# A nanobody on the helix, strands and loop of a PadR regulator

The surface this nanobody covered was made of three parts: a helix bearing a tyrosine and arginines, strands presenting a tryptophan and more arginines, and a proline-rich loop between those strands. It belonged to a PadR family transcriptional regulator from Actinomycetes. Every structure and every effect on binding here came from prediction, and none from measurement.

The target: MEGGETRGLLSPILLLLIWNRPGHGYDLIDRLADLGVAAVEPGHVYRLLRGLERDQFLVSSWITSRAGPPRRKYEITASGLSDLKASMIRLRHLGRVLDTCVALWEEPRPPDAGPSRSRVVSWQGDSG

The starting nanobody: EVQLVESGGGLVQAGGSLRLSCVASGISISGLALAWYRQPPGNERDWVATIFEDGTKYADSVKGRFTVSRDNAKNTLYLQMNSLEPEDTATYYCWDHDNYIWGQGTLVTVSS

Here is the predicted structure of the unmutated complex.
């Protein structure tokens, strides 16, 4: 389920990584993988970064070196940090909900203490 | 629908010249950082040159022989390649740093 589960989370995660330290596109893709966010299409990441910059949550500058291509470095703005803080509150809540769901799944299912009925038959067409 | 389309590739003799074009559609290239990359047969894609709003940068292997330029009115990026060598044989791609989009490529073959 790569991509689908984390696609809605990529913008806040990218902001978090850049807040932790400034970064450029290829660096950020590797750092996403280190967090366990794998199978991310690089083009999608680059477009999200550009969108965050258009929204003024990031600023960028060029880093040039003698040895290779110029790279675009991103840094978080005050507006970006405010958005990140709001996102982290929501992500913490989501995390608690997910933990609760997994814990419920891992609990022993209560025995069927209700009226006797076939547990298999109830799926075949119970009497309304 | 942003697209980059390269053209101008072909067969050329060593020492010859060739001019590649990359036409953008769906965006204006004015103010963008655009680049040329190349992929030699059986090898990885290598950076060739980048043009910024106010400057250019070249890989050491092409300095003095290649010139990148743009024509904002025609929405086109160019690569003038002079003094071509067999090692310049590759598929050449343009790349948009700001929209992170590749072109489809145009093949350049330099024969001895």
């Amino acid at each position: 389920m790569e991509g689908g589960e984390t696609r809605g989370l990529l913008s806040p995660i990218l902001l978090l990584l850049i807040w932790n330290r400034p970064g450029h596109g290829y660096d950020l893709i590797d750092r996403l993988a280190d967090l366990g966010v794998a199978a991310v299409e690089p083009g999608h990441v680059y477009r999200l970064l550009r969108g965050l910059e258009r929204d003024q949550f990031l600023v960028s500058s060029w880093i040039t070196s003698r040895a290779g291509p110029p790279r675009r470095k991103y840094e978080i703005t005050a507006s970006g940090l405010s958005d990140l803080k709001a996102s982290m509150i929501r992500l913490r809540h989501l995390g608690r909900v997910l933990d609760t769901c997994v814990a419920l799944w891992e609990e022993p299912r209560p025995p069927d203490a209700g009226p006797s009925r076939s547990r298999v038959v109830s799926w075949q067409g119970d009497s309304g | 629908e942003v697209q980059l389309v390269e053209s101008g590739g072909g067969l050329v003799q060593a020492g010859g010249s060739l001019r590649l074009s990359c036409v953008a559609s769906g965006i204006s290239i004015s103010g963008l950082a655009l680049a040329w990359y190349r992929q030699p047969p059986g090898n990885e894609r290598d950076w060739v040159a980048t043009i910024f709003e106010d400057g250019t940068k070249y890989a050491d292997s092409v300095k003095g022989r290649f010139t990148v330029s743009r024509d904002n009115a025609k929405n086109t990026l160019y690569l003038q390649m002079n003094s071509l060598e067999p090692e310049d044989t590759a598929t050449y791609y343009c790349w948009d740093h700001d929209n992170y989009i590749w072109g489809q490529g145009t093949l350049v073959t330099v024969s001895s």

Residues were numbered sequentially along each chain, without an antibody numbering scheme. Each round mutated the parent, the best design up to that point, and was compared with it.

## The binder's CDR2 and CDR3 loops

We began with glutamine in place of Phe52, and the predicted verdict was detrimental. This CDR2 ring had rested against the target's Trp62 and Pro70, whereas the variant could not be placed with confidence. A polar amide was probably a poor partner for those nonpolar rings.

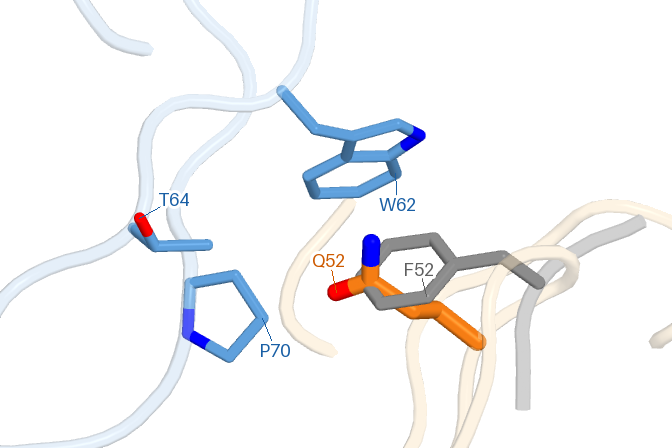
Glutamine in place of Phe52 near the target's Trp62, Thr64 and Pro70, with the old side chain gray, the new one orange and target residues blue. These views use one predicted model apiece and draw its polar contacts as dashes; the text goes by what most predictions agree on, which may be fewer bonds.

With glutamine in place of Asn99, predicted binding rose sharply. The CDR3 asparagine had only grazed the target's Arg47, but the glutamine hydrogen-bonded to it through its own backbone. The longer side chain may have helped indirectly, by letting the loop settle. This became the parent.

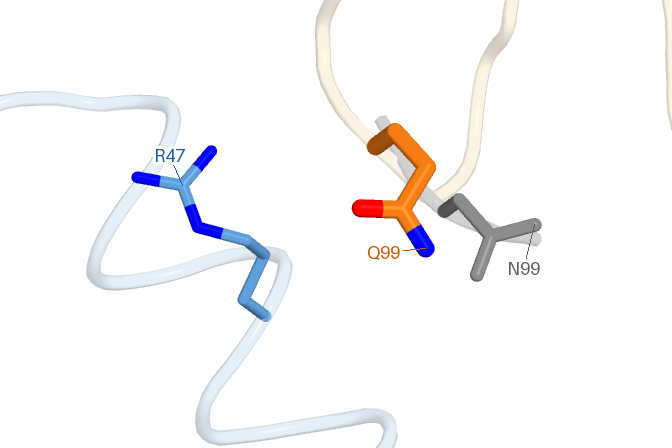
Glutamine in place of Asn99, beside the target's Arg47.

Under lysine in place of Gly55, modelled binding was badly impaired, and no reliable pose emerged. That CDR2 glycine had made no consistent contact with the target, so lost contacts offered no explanation. Perhaps the loop needed glycine's backbone freedom.

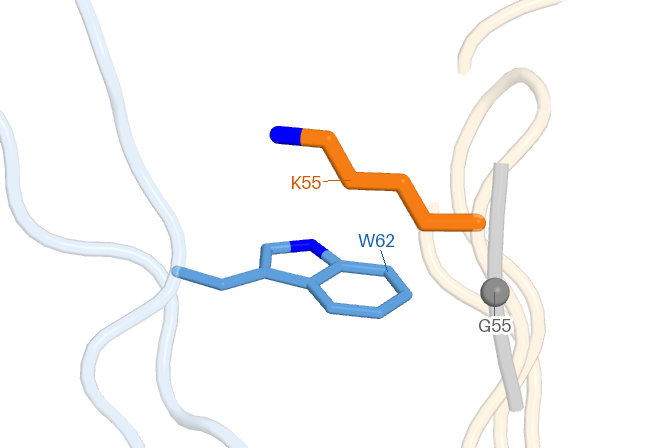
Lysine in place of Gly55, with the target's Trp62.

## Around the target's tryptophan and arginines

Tryptophan in place of Ala33, together with leucine in place of Asp98, likely made a much looser binder, with no dependable pose. Ala33 in CDR1 had touched the target's Trp62, and Asp98 in CDR3 had formed salt bridges with its Arg50 and Arg72. Crowding, lost charge or both could have been responsible.

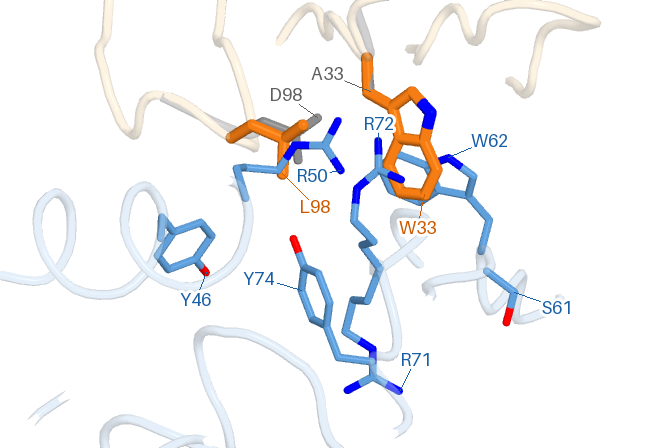
Tryptophan in place of Ala33 and leucine in place of Asp98, laid onto the parent's pose near the target's Arg50, Trp62 and Arg72.

Tyrosine in place of Phe52, with lysine in place of Tyr100, was a large step backward in predicted binding, and the pose became uncertain. Phe52 had met the target's Trp62 and Pro70, while Tyr100 in CDR3 had covered its Pro42, Gly43 and Tyr46. An added positive charge might have been unwelcome among arginines, but the two mutations could not be separated.

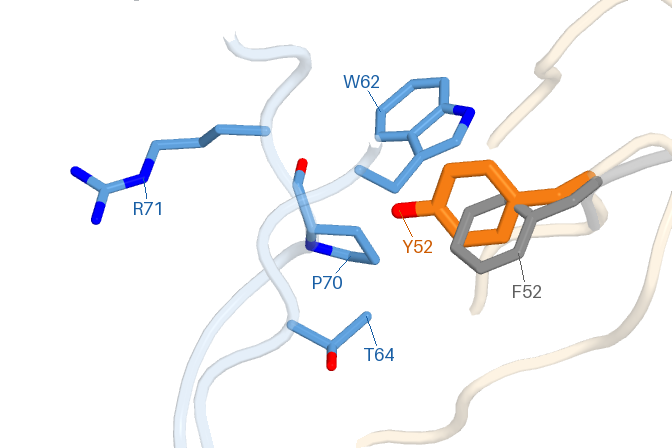
Tyrosine in place of Phe52, laid onto the parent's pose by the target's Trp62, Thr64 and Pro70.

Asparagine in place of Asp98 was predicted to be strongly detrimental, leaving no convincing pose. Asparagine kept roughly aspartate's shape without its charge, which suggested that the salt bridges to the target's Arg50 and Arg72 mattered.

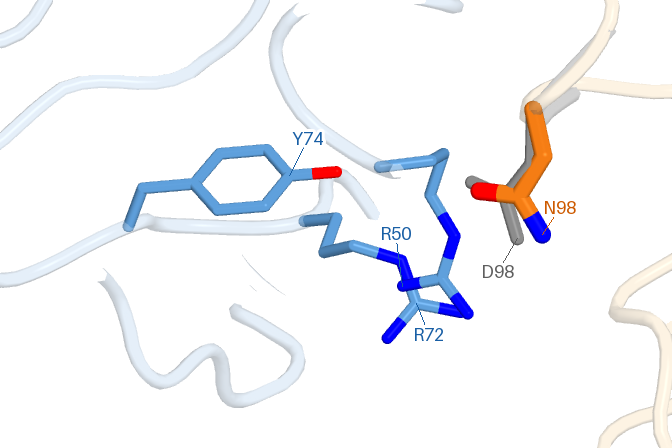
Asparagine in place of Asp98, laid onto the parent's pose by the target's Arg50 and Arg72.

With glutamate in place of Asp98, computed binding fell steeply, and placement was again unreliable. The charge was still there, one carbon farther out. Pairing with those arginines apparently depended on reach as well as charge.

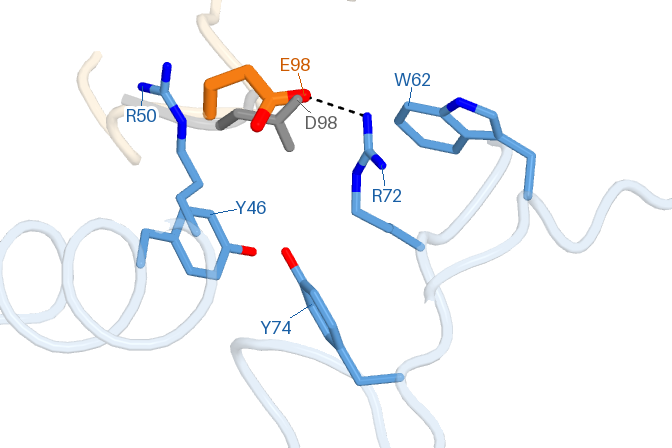
Glutamate in place of Asp98, near the target's Arg50 and Arg72.

Modelled binding was severely impaired by phenylalanine in place of His97. The CDR3 histidine had lain against the target's Tyr46 and Trp62, and the variant found no secure position. Despite the aromatic neighbors, a larger ring unable to hydrogen-bond seemed a poor fit.

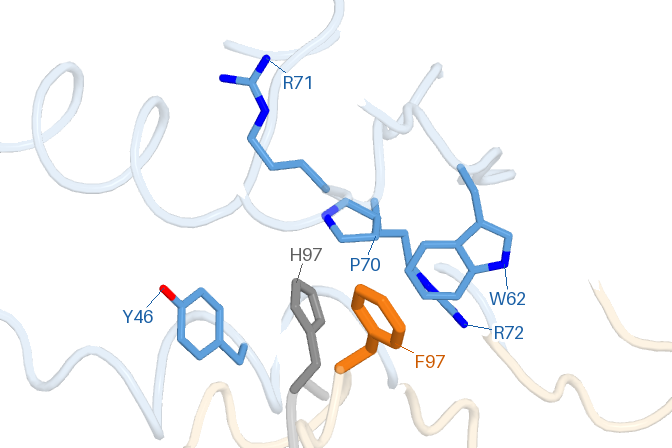
Phenylalanine in place of His97, among the target's Tyr46, Trp62 and Pro70.

Glycine in place of Ala33, with glutamine in place of His97, likely gave a tighter binder. Gly33 only brushed the target's Trp62 and Arg72, while Gln97 kept the contact with Trp62 and gave up Tyr46. Asp98 also lost its salt bridge to the target's Arg50. These losses did not explain the gain, and neither mutation could be credited alone. Both were carried forward.

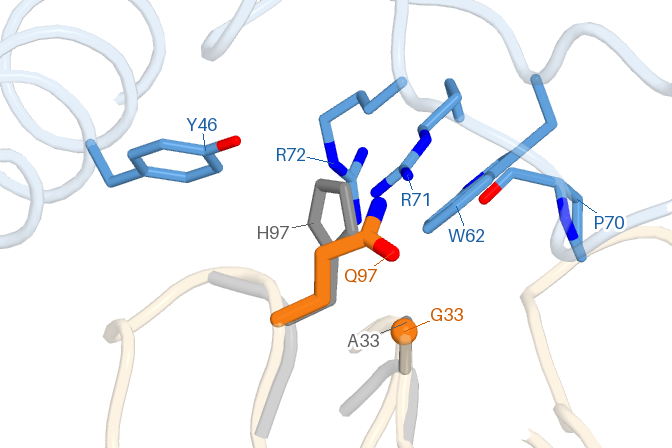
Glutamine in place of His97 and glycine in place of Ala33, near the target's Tyr46, Trp62 and Arg72.

## Where CDR1 and CDR2 met the strands and loop

Aspartate in place of Glu53 was neither a gain nor a loss in predicted binding. Both acids in this CDR2 position just skimmed the target's Trp62, so length probably mattered little. The parent kept glutamate.

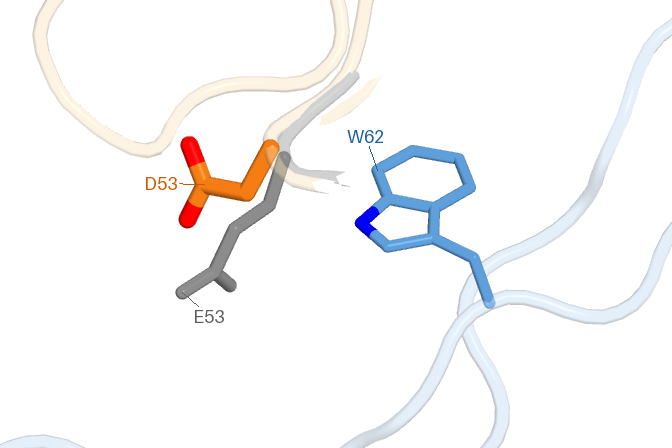
Aspartate in place of Glu53, beside the target's Trp62.

For valine in place of Gly31, with tyrosine in place of Thr50, the computed verdict was heavily detrimental, and no pose could be trusted. Gly31 in CDR1 had lightly touched the target's Arg72, and Thr50 in CDR2 had sat against its Pro70. Either enlargement might have caused crowding.

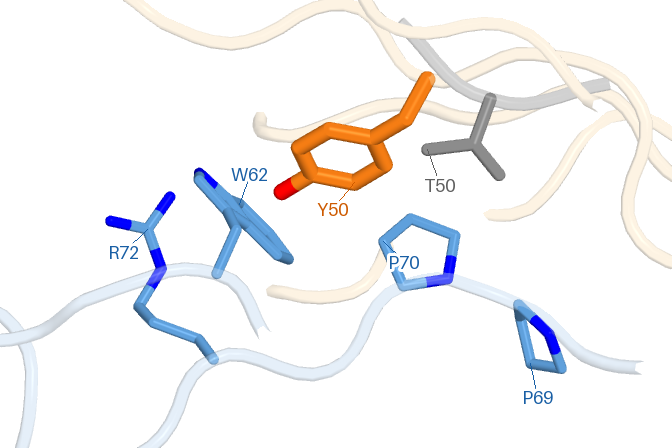
Tyrosine in place of Thr50, near the target's Trp62, Pro69 and Pro70.

With isoleucine in place of Thr50 and serine in place of Asp98, predicted binding dropped sharply and the pose was in doubt. Serine could not replace the salt bridge to the target's Arg72, and isoleucine added bulk by its Pro70. This round could not apportion the damage.

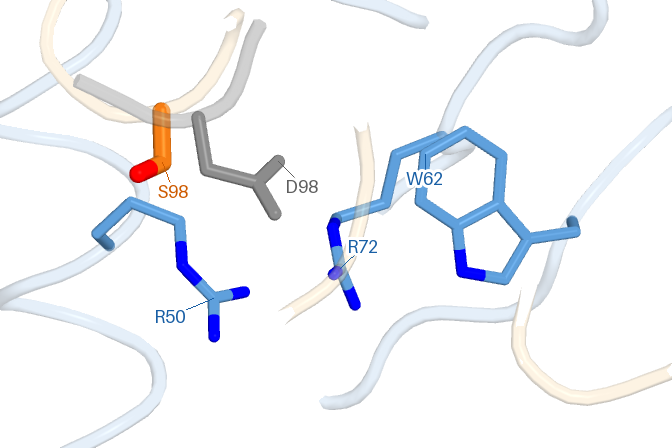
Serine in place of Asp98, laid onto the parent's pose by the target's Arg50, Trp62 and Arg72.

Under phenylalanine in place of Gly31, modelled binding was greatly impaired. Old and new residues alike made only glancing contact with the target's Arg72, so the contacts did not account for it. The bulky residue may have disturbed CDR1's shape.

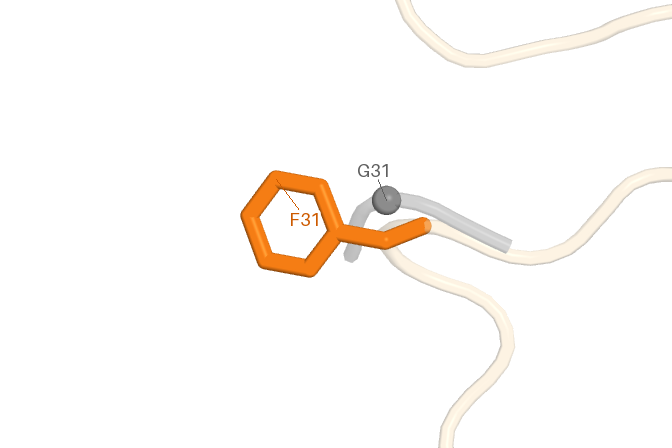
Phenylalanine in place of Gly31, with no target residue close enough to draw.

## Across the site, from helix to loop

Asparagine in place of Tyr100 likely loosened binding. The ring had covered the target's Pro42, Gly43 and Tyr46, whereas asparagine touched its Tyr26. The binder's Leu32 and Asp98 now met Tyr46, and Gln99 met Gly43, but Asp98 left Arg50 and Gln99 lost its hydrogen bond to Arg47. The tyrosine had apparently held CDR3 in position on the helix.

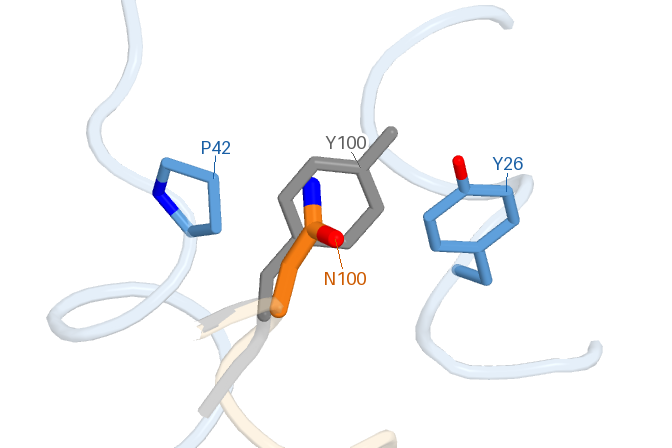
Asparagine in place of Tyr100, with the old binder laid onto the new pose, near the target's Tyr26 and Pro42.

Valine in place of Phe52 was neither a step forward nor a step back in predicted binding. Phenylalanine had reached the target's Trp62, Thr64 and Pro70, and valine kept only Trp62. Given the earlier glutamine result, nonpolar contact with Trp62 seemed to matter more than an aromatic ring. Phenylalanine stayed.

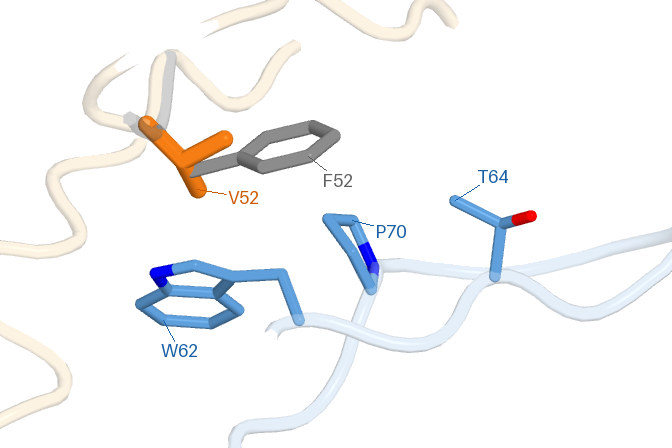
Valine in place of Phe52, by the target's Trp62, Thr64 and Pro70.

Isoleucine in place of Thr50, on its own, was predicted to be very detrimental and gave no credible pose. The spot against the target's Pro70 seemed to need threonine's small size, its hydroxyl or both. This mutation could therefore have been enough to explain the loss when it was paired with serine.

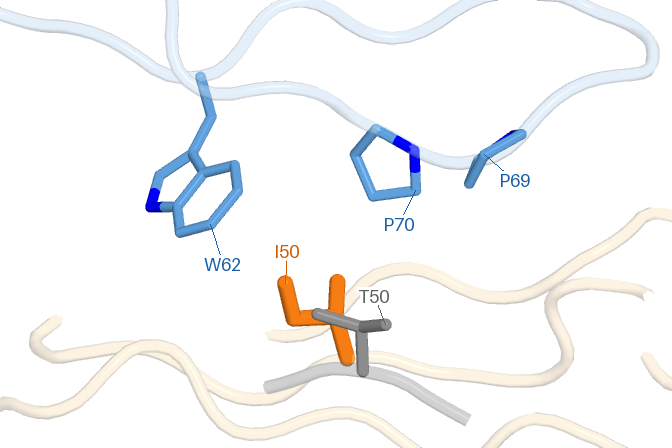
Isoleucine in place of Thr50, near the target's Trp62, Pro69 and Pro70.

With asparagine in place of Leu32, predicted binding increased. Both versions of this CDR1 residue merely grazed the target's Arg72, leaving the gain unexplained by contacts. A polar amide may have suited the charged surroundings better. The mutation was kept.

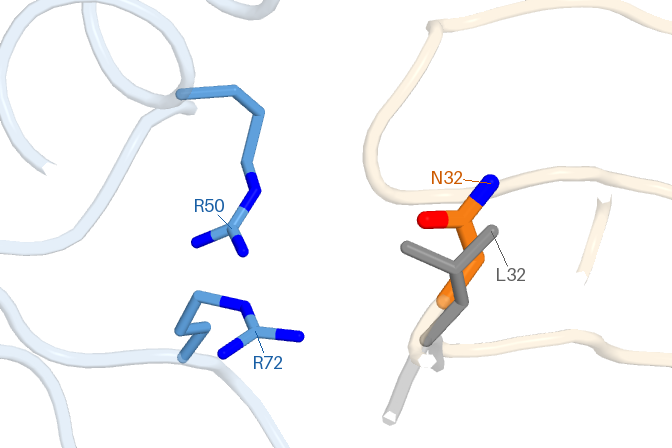
Asparagine in place of Leu32, near the target's Arg50 and Arg72.

## The interface as a whole

That design was the best overall, carrying Asn32, Gly33, Gln97 and Gln99. Its predicted binding was far better than the starting design's, though the modelled interface was only moderately certain.

Its sequence: EVQLVESGGGLVQAGGSLRLSCVASGISISGNGLAWYRQPPGNERDWVATIFEDGTKYADSVKGRFTVSRDNAKNTLYLQMNSLEPEDTATYYCWDQDQYIWGQGTLVTVSS

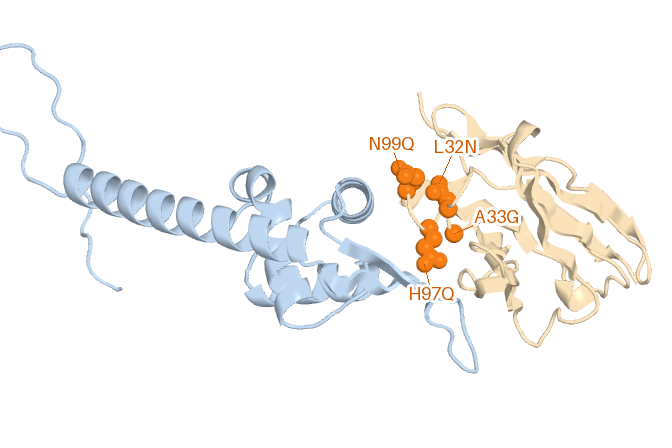
The final complex, with the target pale blue, the binder pale orange and side chains that differ from the start as orange spheres.

So what did this target want? At its helix and arginines, the predictions favored a binder with Asp98, short and acidic, paired with Arg72 and resting on Arg50. They favored Gln99, its backbone bonded to Arg47, and the broad ring of Tyr100 over Pro42, Gly43 and Tyr46.

At the target's Trp62 and loop, they favored a nonpolar residue at binder position 52 and the small Thr50 against Pro70. Gln97, adopted together with Gly33, touched Trp62 and bonded to Pro70's backbone. The binder's Trp47 lay on Gly68 and Pro69, and its Lys57 bonded to the backbones of Ser65 and Gly68, though neither was varied. In CDR1, the predictions favored a polar Asn32 and a bare Gly31, whose backbone bonded to the target's Arg72.

They argued against neutralizing or lengthening Asp98, putting small or medium polar amides at binder positions 52 or 100, adding nonpolar bulk at 31, 50 or 97, and placing lysine at 55.